# Reading the interface between EngB and a minibinder

A tryptophan, with its broad aromatic ring, sits on a helix of our target, the probable GTP-binding protein EngB from a Gammaproteobacteria bacterium. Facing it is a 67-residue minibinder. Every structure and binding outcome here is computed, and none is measured.

Target sequence: MEFLASAPDLARCPAGDAPEVAFAGRSNAGKSSVLNRLTGSRHTAKVSKTPGRTRLLNFFALDNGARLVDLPGYGYAKASAGSQAQWQAAVNEYLSFREQLAGVVLVTDIRHPGMAFDEQFIDWALASEMPLHVLLNKADKLKRGAQGRALAAYRKRLGKTATAQLFSALRGEGAAELSAVVLAWAAEH

Starting binder: MKRKEKIFVTVVRVETEDGEGKLYVFPLRYGGESVSIFVESDDEEFIEKLAEFLQRLQEELAEEERR

Structure prediction before any mutation:
Amino acid sequence: MEFLASAPDLARCPAGDAPEVAFAGRSNAGKSSVLNRLTGSRHTAKVSKTPGRTRLLNFFALDNGARLVDLPGYGYAKASAGSQAQWQAAVNEYLSFREQLAGVVLVTDIRHPGMAFDEQFIDWALASEMPLHVLLNKADKLKRGAQGRALAAYRKRLGKTATAQLFSALRGEGAAELSAVVLAWAAEH
Amino acid sequence: MKRKEKIFVTVVRVETEDGEGKLYVFPLRYGGESVSIFVESDDEEFIEKLAEFLQRLQEELAEEERR
Repeated sequence: MEFLASAPDLARCPAGDAPEVAFAGRSNAGKSSVLNRLTGSRHTAKVSKTPGRTRLLNFFALDNGARLVDLPGYGYAKASAGSQAQWQAAVNEYLSFREQLAGVVLVTDIRHPGMAFDEQFIDWALASEMPLHVLLNKADKLKRGAQGRALAAYRKRLGKTATAQLFSALRGEGAAELSAVVLAWAAEH
Repeated sequence: MKRKEKIFVTVVRVETEDGEGKLYVFPLRYGGESVSIFVESDDEEFIEKLAEFLQRLQEELAEEERR
């Protein structure tokens, strides 16, 4: 897997027909750690080191010709309202109009279900019939019984049209299942 | 089966004269160009109506491009 490009908005996203799988999540849900586990590198995701100025969509080319897209984290941040609005506009345009987008992985923290931005995202994905897979990250922070209850609650919320799994970036648990979802969406697109 | 074309609309919390407010971000696309409309409002009913209107507008713009 190789870094391909960063884009500030939809217009500058890479050209071509390659199917894309996007990763979304709140800033503190552990999306970077999930991406690093999926790719086998601590630093394969290119994240801007200039917080509060520009957050970019980061594209990574996979060996099979698909792309992973690391979306800017959403939710509460101490950046200016203008900067947050710019990031959100770019994300909203990508999600709404990107033809290459084959599905979205929503990274959540298993300890904090029902966050408002996560629920908005889920509602949109279901209403638009966008393929959705929800990661309950940081599963290592809960005992197995609590993990099972959280997973069952999400599956009930998502119904038949979207999927969920437990994930632990710390332990590397769940990466094979996540990889299979990404590959299936790319192949079906 | 193709997914439905539904614009993704979110809210950003902003600082206003009366404290914390809401800024809604609506994406639109026409002719290969994307723009965003920003609306500050605490009136959720107005926002719902606006979102329905903009969704219809986006569908009309997309249909015009396919002709």

That tryptophan is the target's Trp124. The binder's N-terminal loop runs past it, placing Phe8 against Trp124, Phe121, Leu95 and Asn92, while Arg3 hydrogen-bonds to the target backbone at Arg98 and Leu101. The binder's three strands lie along the target helix that carries Ala85, Ala89, Glu93 and Phe97.

A script chooses the mutations, and each mutant is compared with the current lead, initially the starting binder. Mutations always belong to the binder, and residues numbered above 67 always belong to the target.

## S34N/F38Y

Is S34N/F38Y a gain or a loss for binding? Seemingly a loss, by prediction. In the binder's third strand, Ser34 rests against Glu93, and Phe38 covers Ala85 and Ala89. Asparagine adds bulk, and tyrosine brings a hydroxyl toward a nonpolar patch. The mutant cannot be placed reliably, so its contacts offer no explanation.

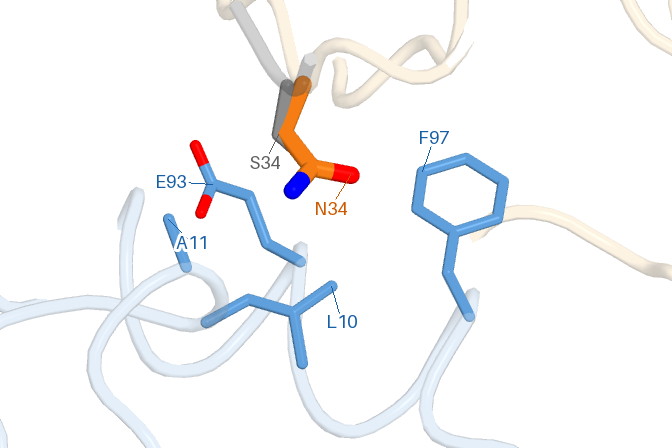
S34N near the target's Leu10, Glu93 and Phe97, with the old side chain gray, the new one orange and target residues blue. These views use one predicted model apiece and draw its polar contacts as dashes; the discussion ignores those that don't recur across predictions.

## E5I/F38H

Does E5I/F38H improve or worsen binding? It is predicted to worsen it. The loop's Glu5 only grazes Phe97, and isoleucine removes its charge. Histidine puts a polar ring where Phe38 meets the two alanines, whose methyl groups offer no hydrogen-bond partner. That mismatch may matter, though the modelled pose is uncertain.

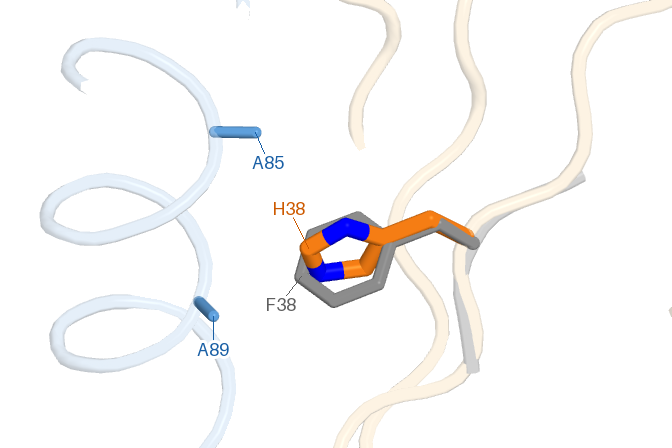
F38H beside the target's Ala85 and Ala89.

## E5L/V25I

If only mutants that improve binding make the cut, does E5L/V25I qualify? It does; predicted binding goes up. Leu5 settles against Phe97, which glutamate merely brushed. In the second strand, Ile25 keeps valine's contact with Ala89 and backbone hydrogen bond to Asn92, and also reaches Ala85 and Gln88. Although the binder's Lys6 loses Ala127, better nonpolar coverage plausibly explains the gain. Both mutations enter the current lead, in which Arg3 bonds to the backbone of Leu95 and Arg98.

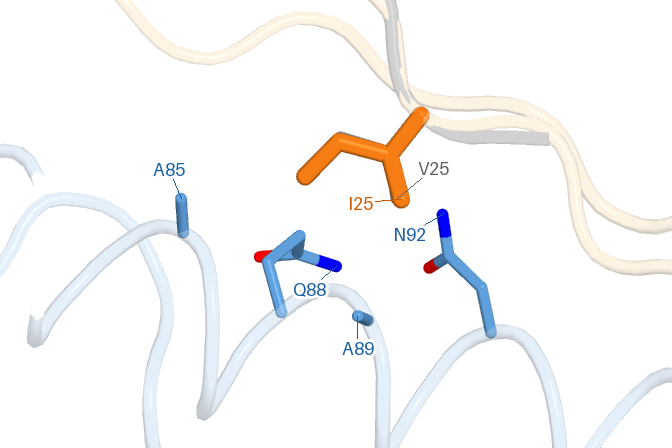
V25I with the target's Ala85, Gln88, Ala89 and Asn92.

## K2L/R29Q

Is K2L/R29Q good or bad for binding? Very bad, the prediction says. Position 2 has no lasting target contact either way, and Gln29, in the second strand, touches Phe97 as arginine did. The visible change is at the binder's Arg3, which loses Leu95, Arg98 and Met130 and meets Asp123 instead. Removing two positive charges may indirectly unsettle this loop.

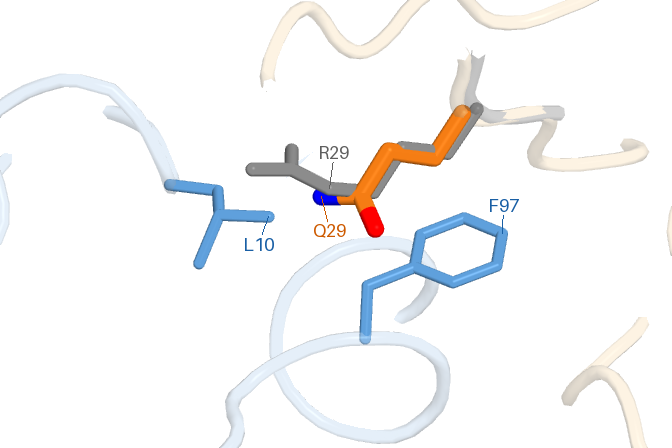
R29Q near the target's Leu10 and Phe97.

## R3E/K4G

What does R3E/K4G do to the strength of the complex? It weakens it greatly in the model. Glu3 retains none of arginine's contacts and cannot donate side-chain hydrogen bonds to backbone carbonyls. Gly4 only skims Ala127 and Ser128, whereas Lys4 made a salt bridge with Glu129 and a backbone hydrogen bond with Ser128. Lys6 regains Ala127, but the loop seems to lose its anchorage.

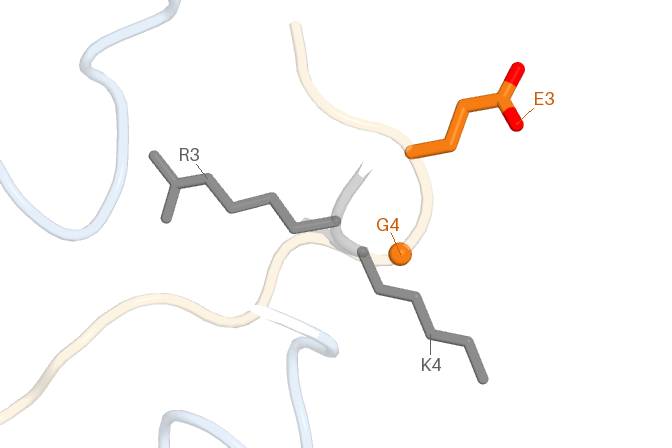
R3E/K4G, with the old binder laid onto the new pose and no target residue close enough to draw.

## R3M/F38Y

Is R3M/F38Y a neutral change? No, it is predicted to be highly detrimental. Methionine is long like arginine but lacks its hydrogen-bond donors, and Met3 finds no stable contact. Neighbouring Lys4 loses its salt bridge to Glu129, while Tyr38 keeps Ala89 but leaves Ala85. Length alone appears insufficient at position 3, though either mutation could contribute.

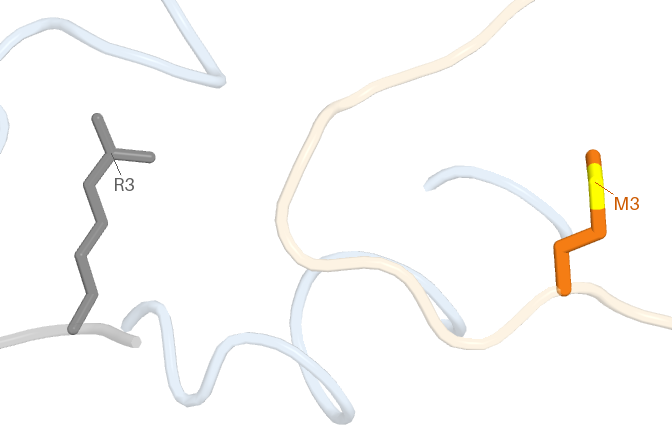
R3M, with the old binder laid onto the new pose and no target residue near enough to show.

## L23I/P27E

Would you call L23I/P27E a gain or a loss? Seemingly a large loss in predicted binding. Both positions lie in the second strand, where Leu23 lightly touches Ala85 and Pro27 nestles against Asn92, Glu93 and Phe97. No dependable pose emerges. One possible reason is that a glutamate replacing the compact proline would repel the target's Glu93.

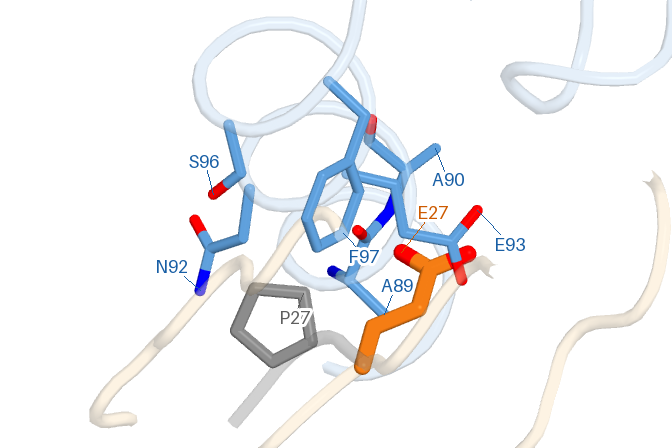
P27E laid onto the earlier design's pose, near the target's Asn92, Glu93, Ser96 and Phe97.

## R3N/V9H

Can you tell whether R3N/V9H improves or worsens binding? It worsens it sharply, by computation, and leaves the binder's placement unresolved. Asparagine can donate hydrogen bonds but is probably too short to follow Arg3 to Leu95 and Arg98. Histidine adds a polar ring at the loop's Val9, whose backbone bonds to Gln120, and may share the blame.

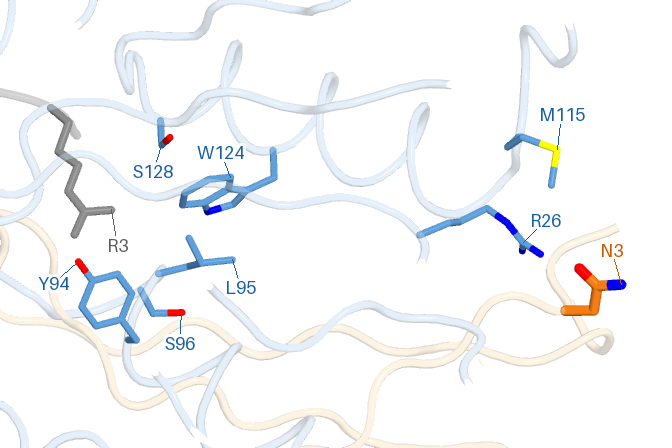
R3N laid onto the earlier design's pose, with target residues including Tyr94, Leu95, Ser96 and Trp124.

## V12A/F38Y

Does V12A/F38Y qualify as an improvement? It doesn't; predicted binding goes down. In the first strand, Val12 lies against Gln84 and Gln88, but the smaller alanine just brushes Gln84. Tyr38 keeps Ala85 and loses Ala89, and the binder's Phe8 loses its backbone bond to Asn92. Thinner coverage of the target helix is a likely cause.

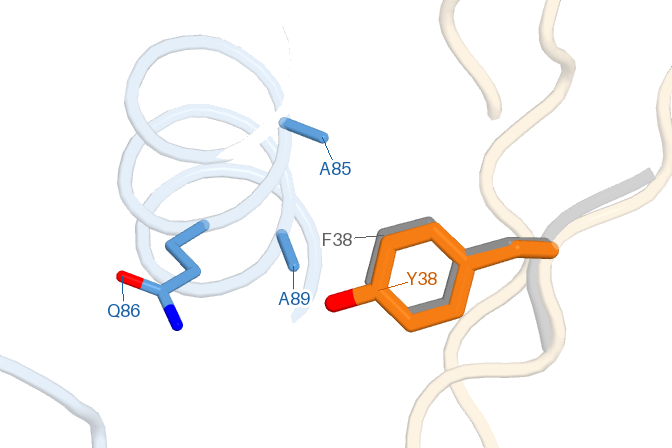
F38Y beside the target's Ala85, Gln86 and Ala89.

## E20M/V35N

Good or bad for binding: E20M/V35N? Very bad, as modelled, with no trustworthy pose. Glu20, in the second strand, has no regular target contact, and Val35, in the third, only grazes Glu93, so contacts explain little. Asparagine suits strands less well than branched valine does and might disturb the binder's own sheet.

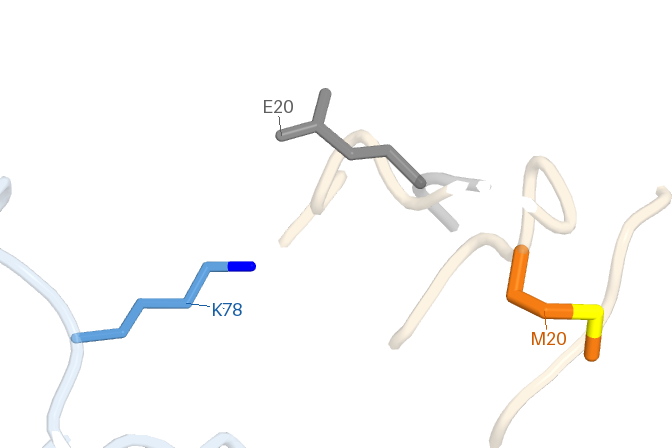
E20M laid onto the earlier design's pose, near the target's Lys78.

## I7R/F8Y

How does I7R/F8Y affect the strength of the complex? It is predicted to weaken it severely. The loop's Ile7 leans on Phe97, and Phe8 sits among Asn92, Leu95, Phe117, Phe121 and Trp124. Adding a charge and a hydroxyl to these largely hydrophobic surroundings could be costly, since polar groups give up water when buried. The mutant's pose is too doubtful to confirm this.

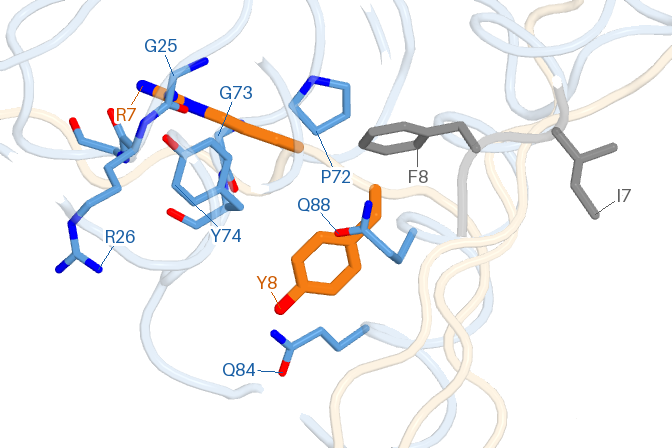
I7R/F8Y laid onto the earlier design's pose, with target residues including Arg26, Tyr74, Gln84 and Gln88.

## K6I/I7L

Is K6I/I7L neutral as far as binding goes? No, it is predicted to be beneficial. Ile6 keeps lysine's backbone bond to Trp124 and its contacts with Trp124 and Ser128, and adds Ala127. Leu7 meets Phe97 as isoleucine did. Phe8 loses its backbone bond to Asn92, but an uncharged side chain beside the tryptophan may more than compensate. The pair joins the current lead.

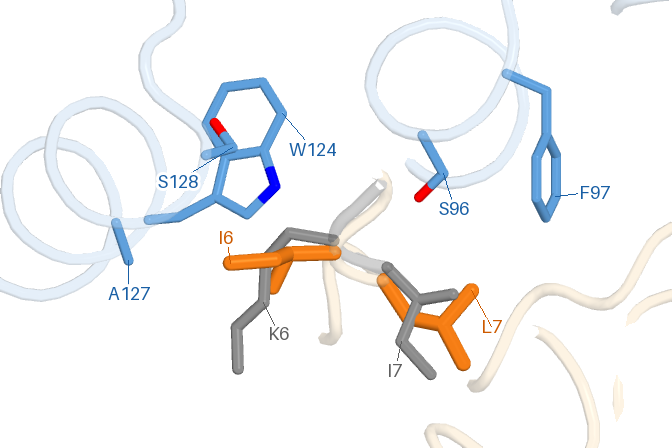
K6I/I7L with the target's Ser96, Phe97, Trp124, Ala127 and Ser128.

## V12F/R13P

Is V12F/R13P a gain or a loss, in your view? Seemingly a loss, going by the model. Phe12 trades valine's Gln84 and Gln88 for Ala85, and Pro13 gives up arginine's faint contact with Ala81, although the binder's Thr10 gains Phe117. The ring may be too bulky here, and proline, lacking a backbone NH, may distort the first strand.

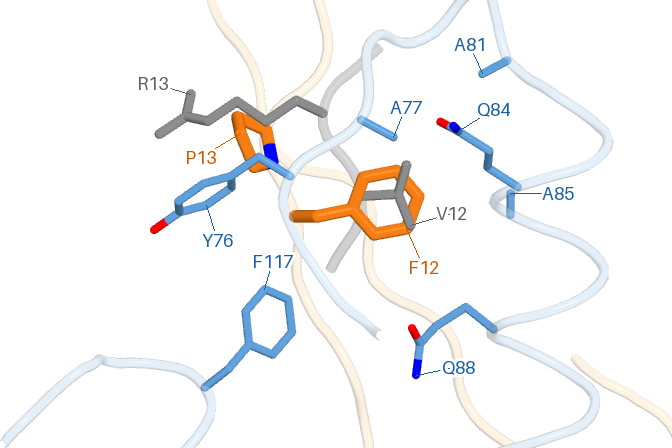
V12F/R13P with target residues including Ala81, Gln84, Ala85, Gln88 and Phe117.

## K2R/I25F

Would K2R/I25F improve or worsen binding to the target? It worsens it greatly, according to the prediction. Arg2 hydrogen-bonds to the backbone of Glu188, which lysine only approached. Phe25 keeps Ala85, Gln88 and the backbone bond to Asn92, but exchanges Ala89 for Gln84. Phe8 regains its bond to Asn92, and Thr10 reaches Phe117. These additions do not explain the drop; perhaps the ring fits less snugly than isoleucine.

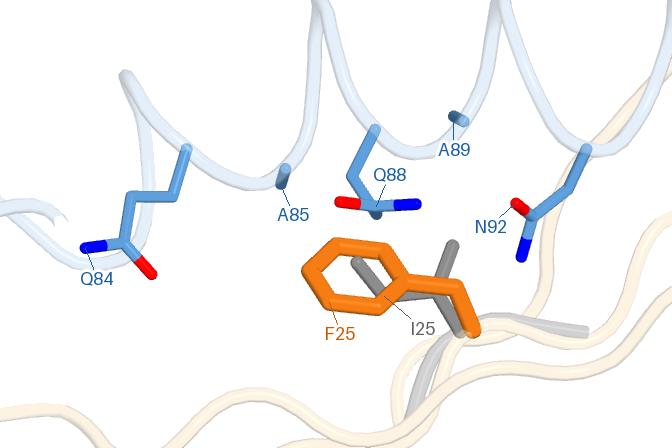
I25F against the target's Gln84, Ala85, Gln88, Ala89 and Asn92.

## V35T/D42N

If improved binding is the requirement, does V35T/D42N qualify? It qualifies; computed binding rises. Thr35 grazes Glu93 just as valine did, and loop position 42 stays free of persistent contacts. Elsewhere in the binder, Ser34 gains a hydrogen bond to Glu93, Arg29 bonds to the backbone of Phe97, and Val12 shifts from Gln88 to Ala81. The benefit looks indirect. Threonine, unlike asparagine, preserves valine's strand-friendly branching, and D42N removes a negative charge. Both pass into the current lead.

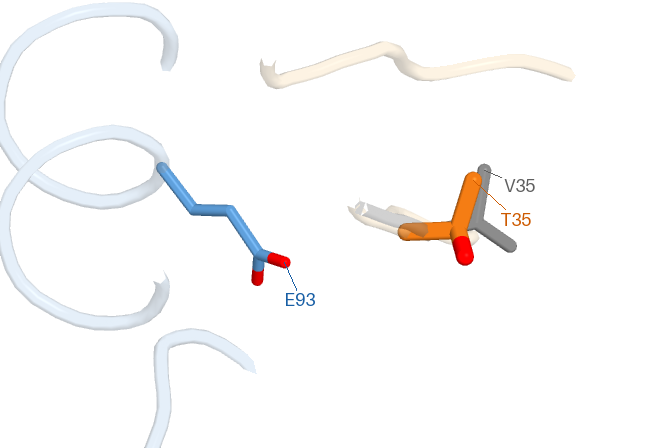
V35T next to the target's Glu93.

## V12F/G21T

Is V12F/G21T good news or bad for binding? Very bad, in the prediction. Val12 now touches Ala81 and Gln84, while Gly21, in the second strand, has no consistent target contact. Both replacements add bulk, which might crowd the interface or the binder's fold, but the mutant has no convincing pose to inspect.

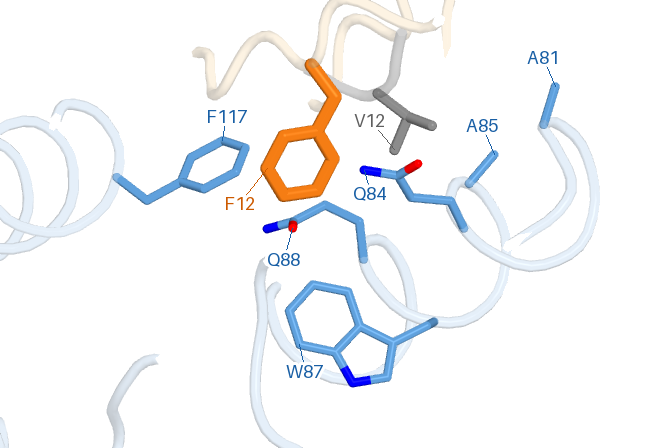
V12F with target residues including Ala81, Gln84, Trp87 and Gln88.

## V12F/S34A

What does V12F/S34A do to the complex? It weakens it, by calculation. Phe12 leaves Ala81 and spreads over Gln84, Ala85 and Gln88. Ala34 touches Glu93 and the target's Leu10 but lacks serine's hydrogen-bonding hydroxyl. The binder's Val11 loses its backbone bond to Tyr74, and Gln58 leaves Phe97. New contacts from Phe8 to Asn92 and Pro27 to Ser96 apparently fail to repay these losses.

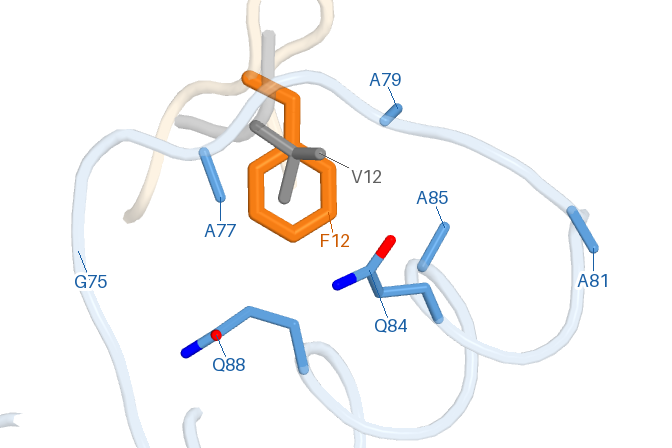
V12F near the target's Ala81, Gln84, Ala85 and Gln88.

## V12F/E17P

Is V12F/E17P a neutral change? No, it is expected to be detrimental. Loop position 17 makes no enduring contact before or after. Phe12 again covers Gln84, Ala85 and Gln88 at the expense of Ala81. Phe8, Pro27 and Ser36 gain contacts, but Val11 again loses Tyr74, and Val14 leaves Ala81. The recurrence suggests that the ring displaces the first strand.

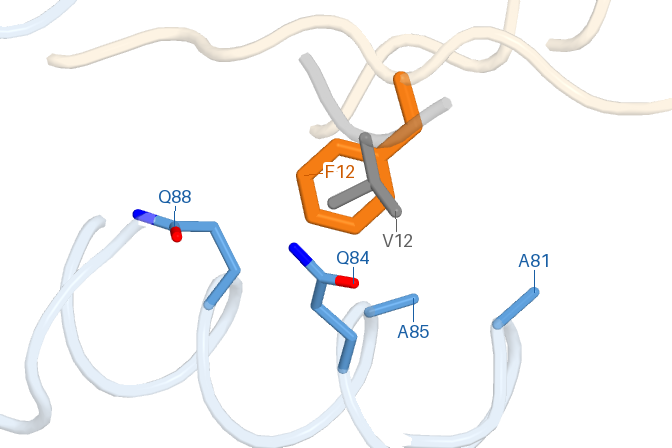
V12F alongside the target's Ala81, Gln84, Ala85 and Gln88.

## What EngB wants from a binder

The best design carries E5L/K6I/I7L/V25I/V35T/D42N. It is predicted to bind far better than the starting binder, with a confidently modelled interface.

Final binder: MKRKLILFVTVVRVETEDGEGKLYIFPLRYGGESTSIFVESNDEEFIEKLAEFLQRLQEELAEEERR

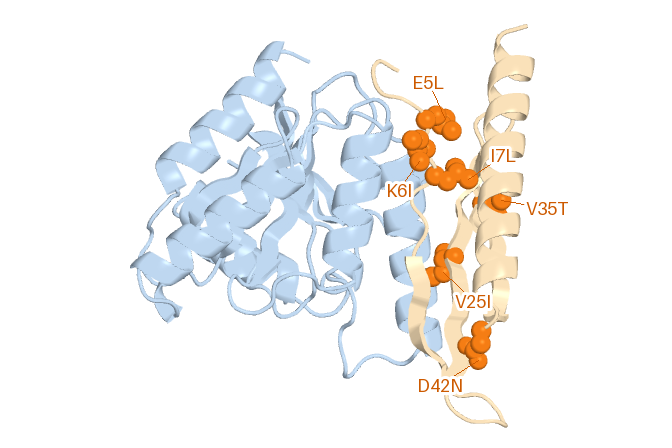
The whole final complex, with the target pale blue, the binder pale orange and side chains that differ from the start as orange spheres.

Since mutations come in pairs, each positional preference is an inference. In the binder's N-terminal loop, the predictions favor Arg3 for reaching the backbone of Leu95 and Arg98, and Lys4 for pairing with Glu129. They then favor a hydrophobic run: leucines at 5 and 7 against Phe97, isoleucine at 6 against Trp124 and Ala127, and Phe8 in the aromatic cluster.

Along the strands, they favor nonpolar side chains sized to the target helix: Val12 by Ala81 and Gln84, Ile25 and Phe38 over Ala85 and Ala89, and Pro27 by Glu93 and Phe97. Small hydroxyl residues serve its polar groups, with Thr10 bonding to Gln88 and Asn92, and Ser34 and Ser36 to Glu93. Position 35 seems to need a branched side chain.

The predictions argue against replacing Arg3, adding polarity at 7, 8 or 38, shrinking Val12, placing an acid at 27, and putting phenylalanine at 12 or 25. In these models, a close fit that preserves the surrounding hydrogen bonds appears to matter more than added bulk.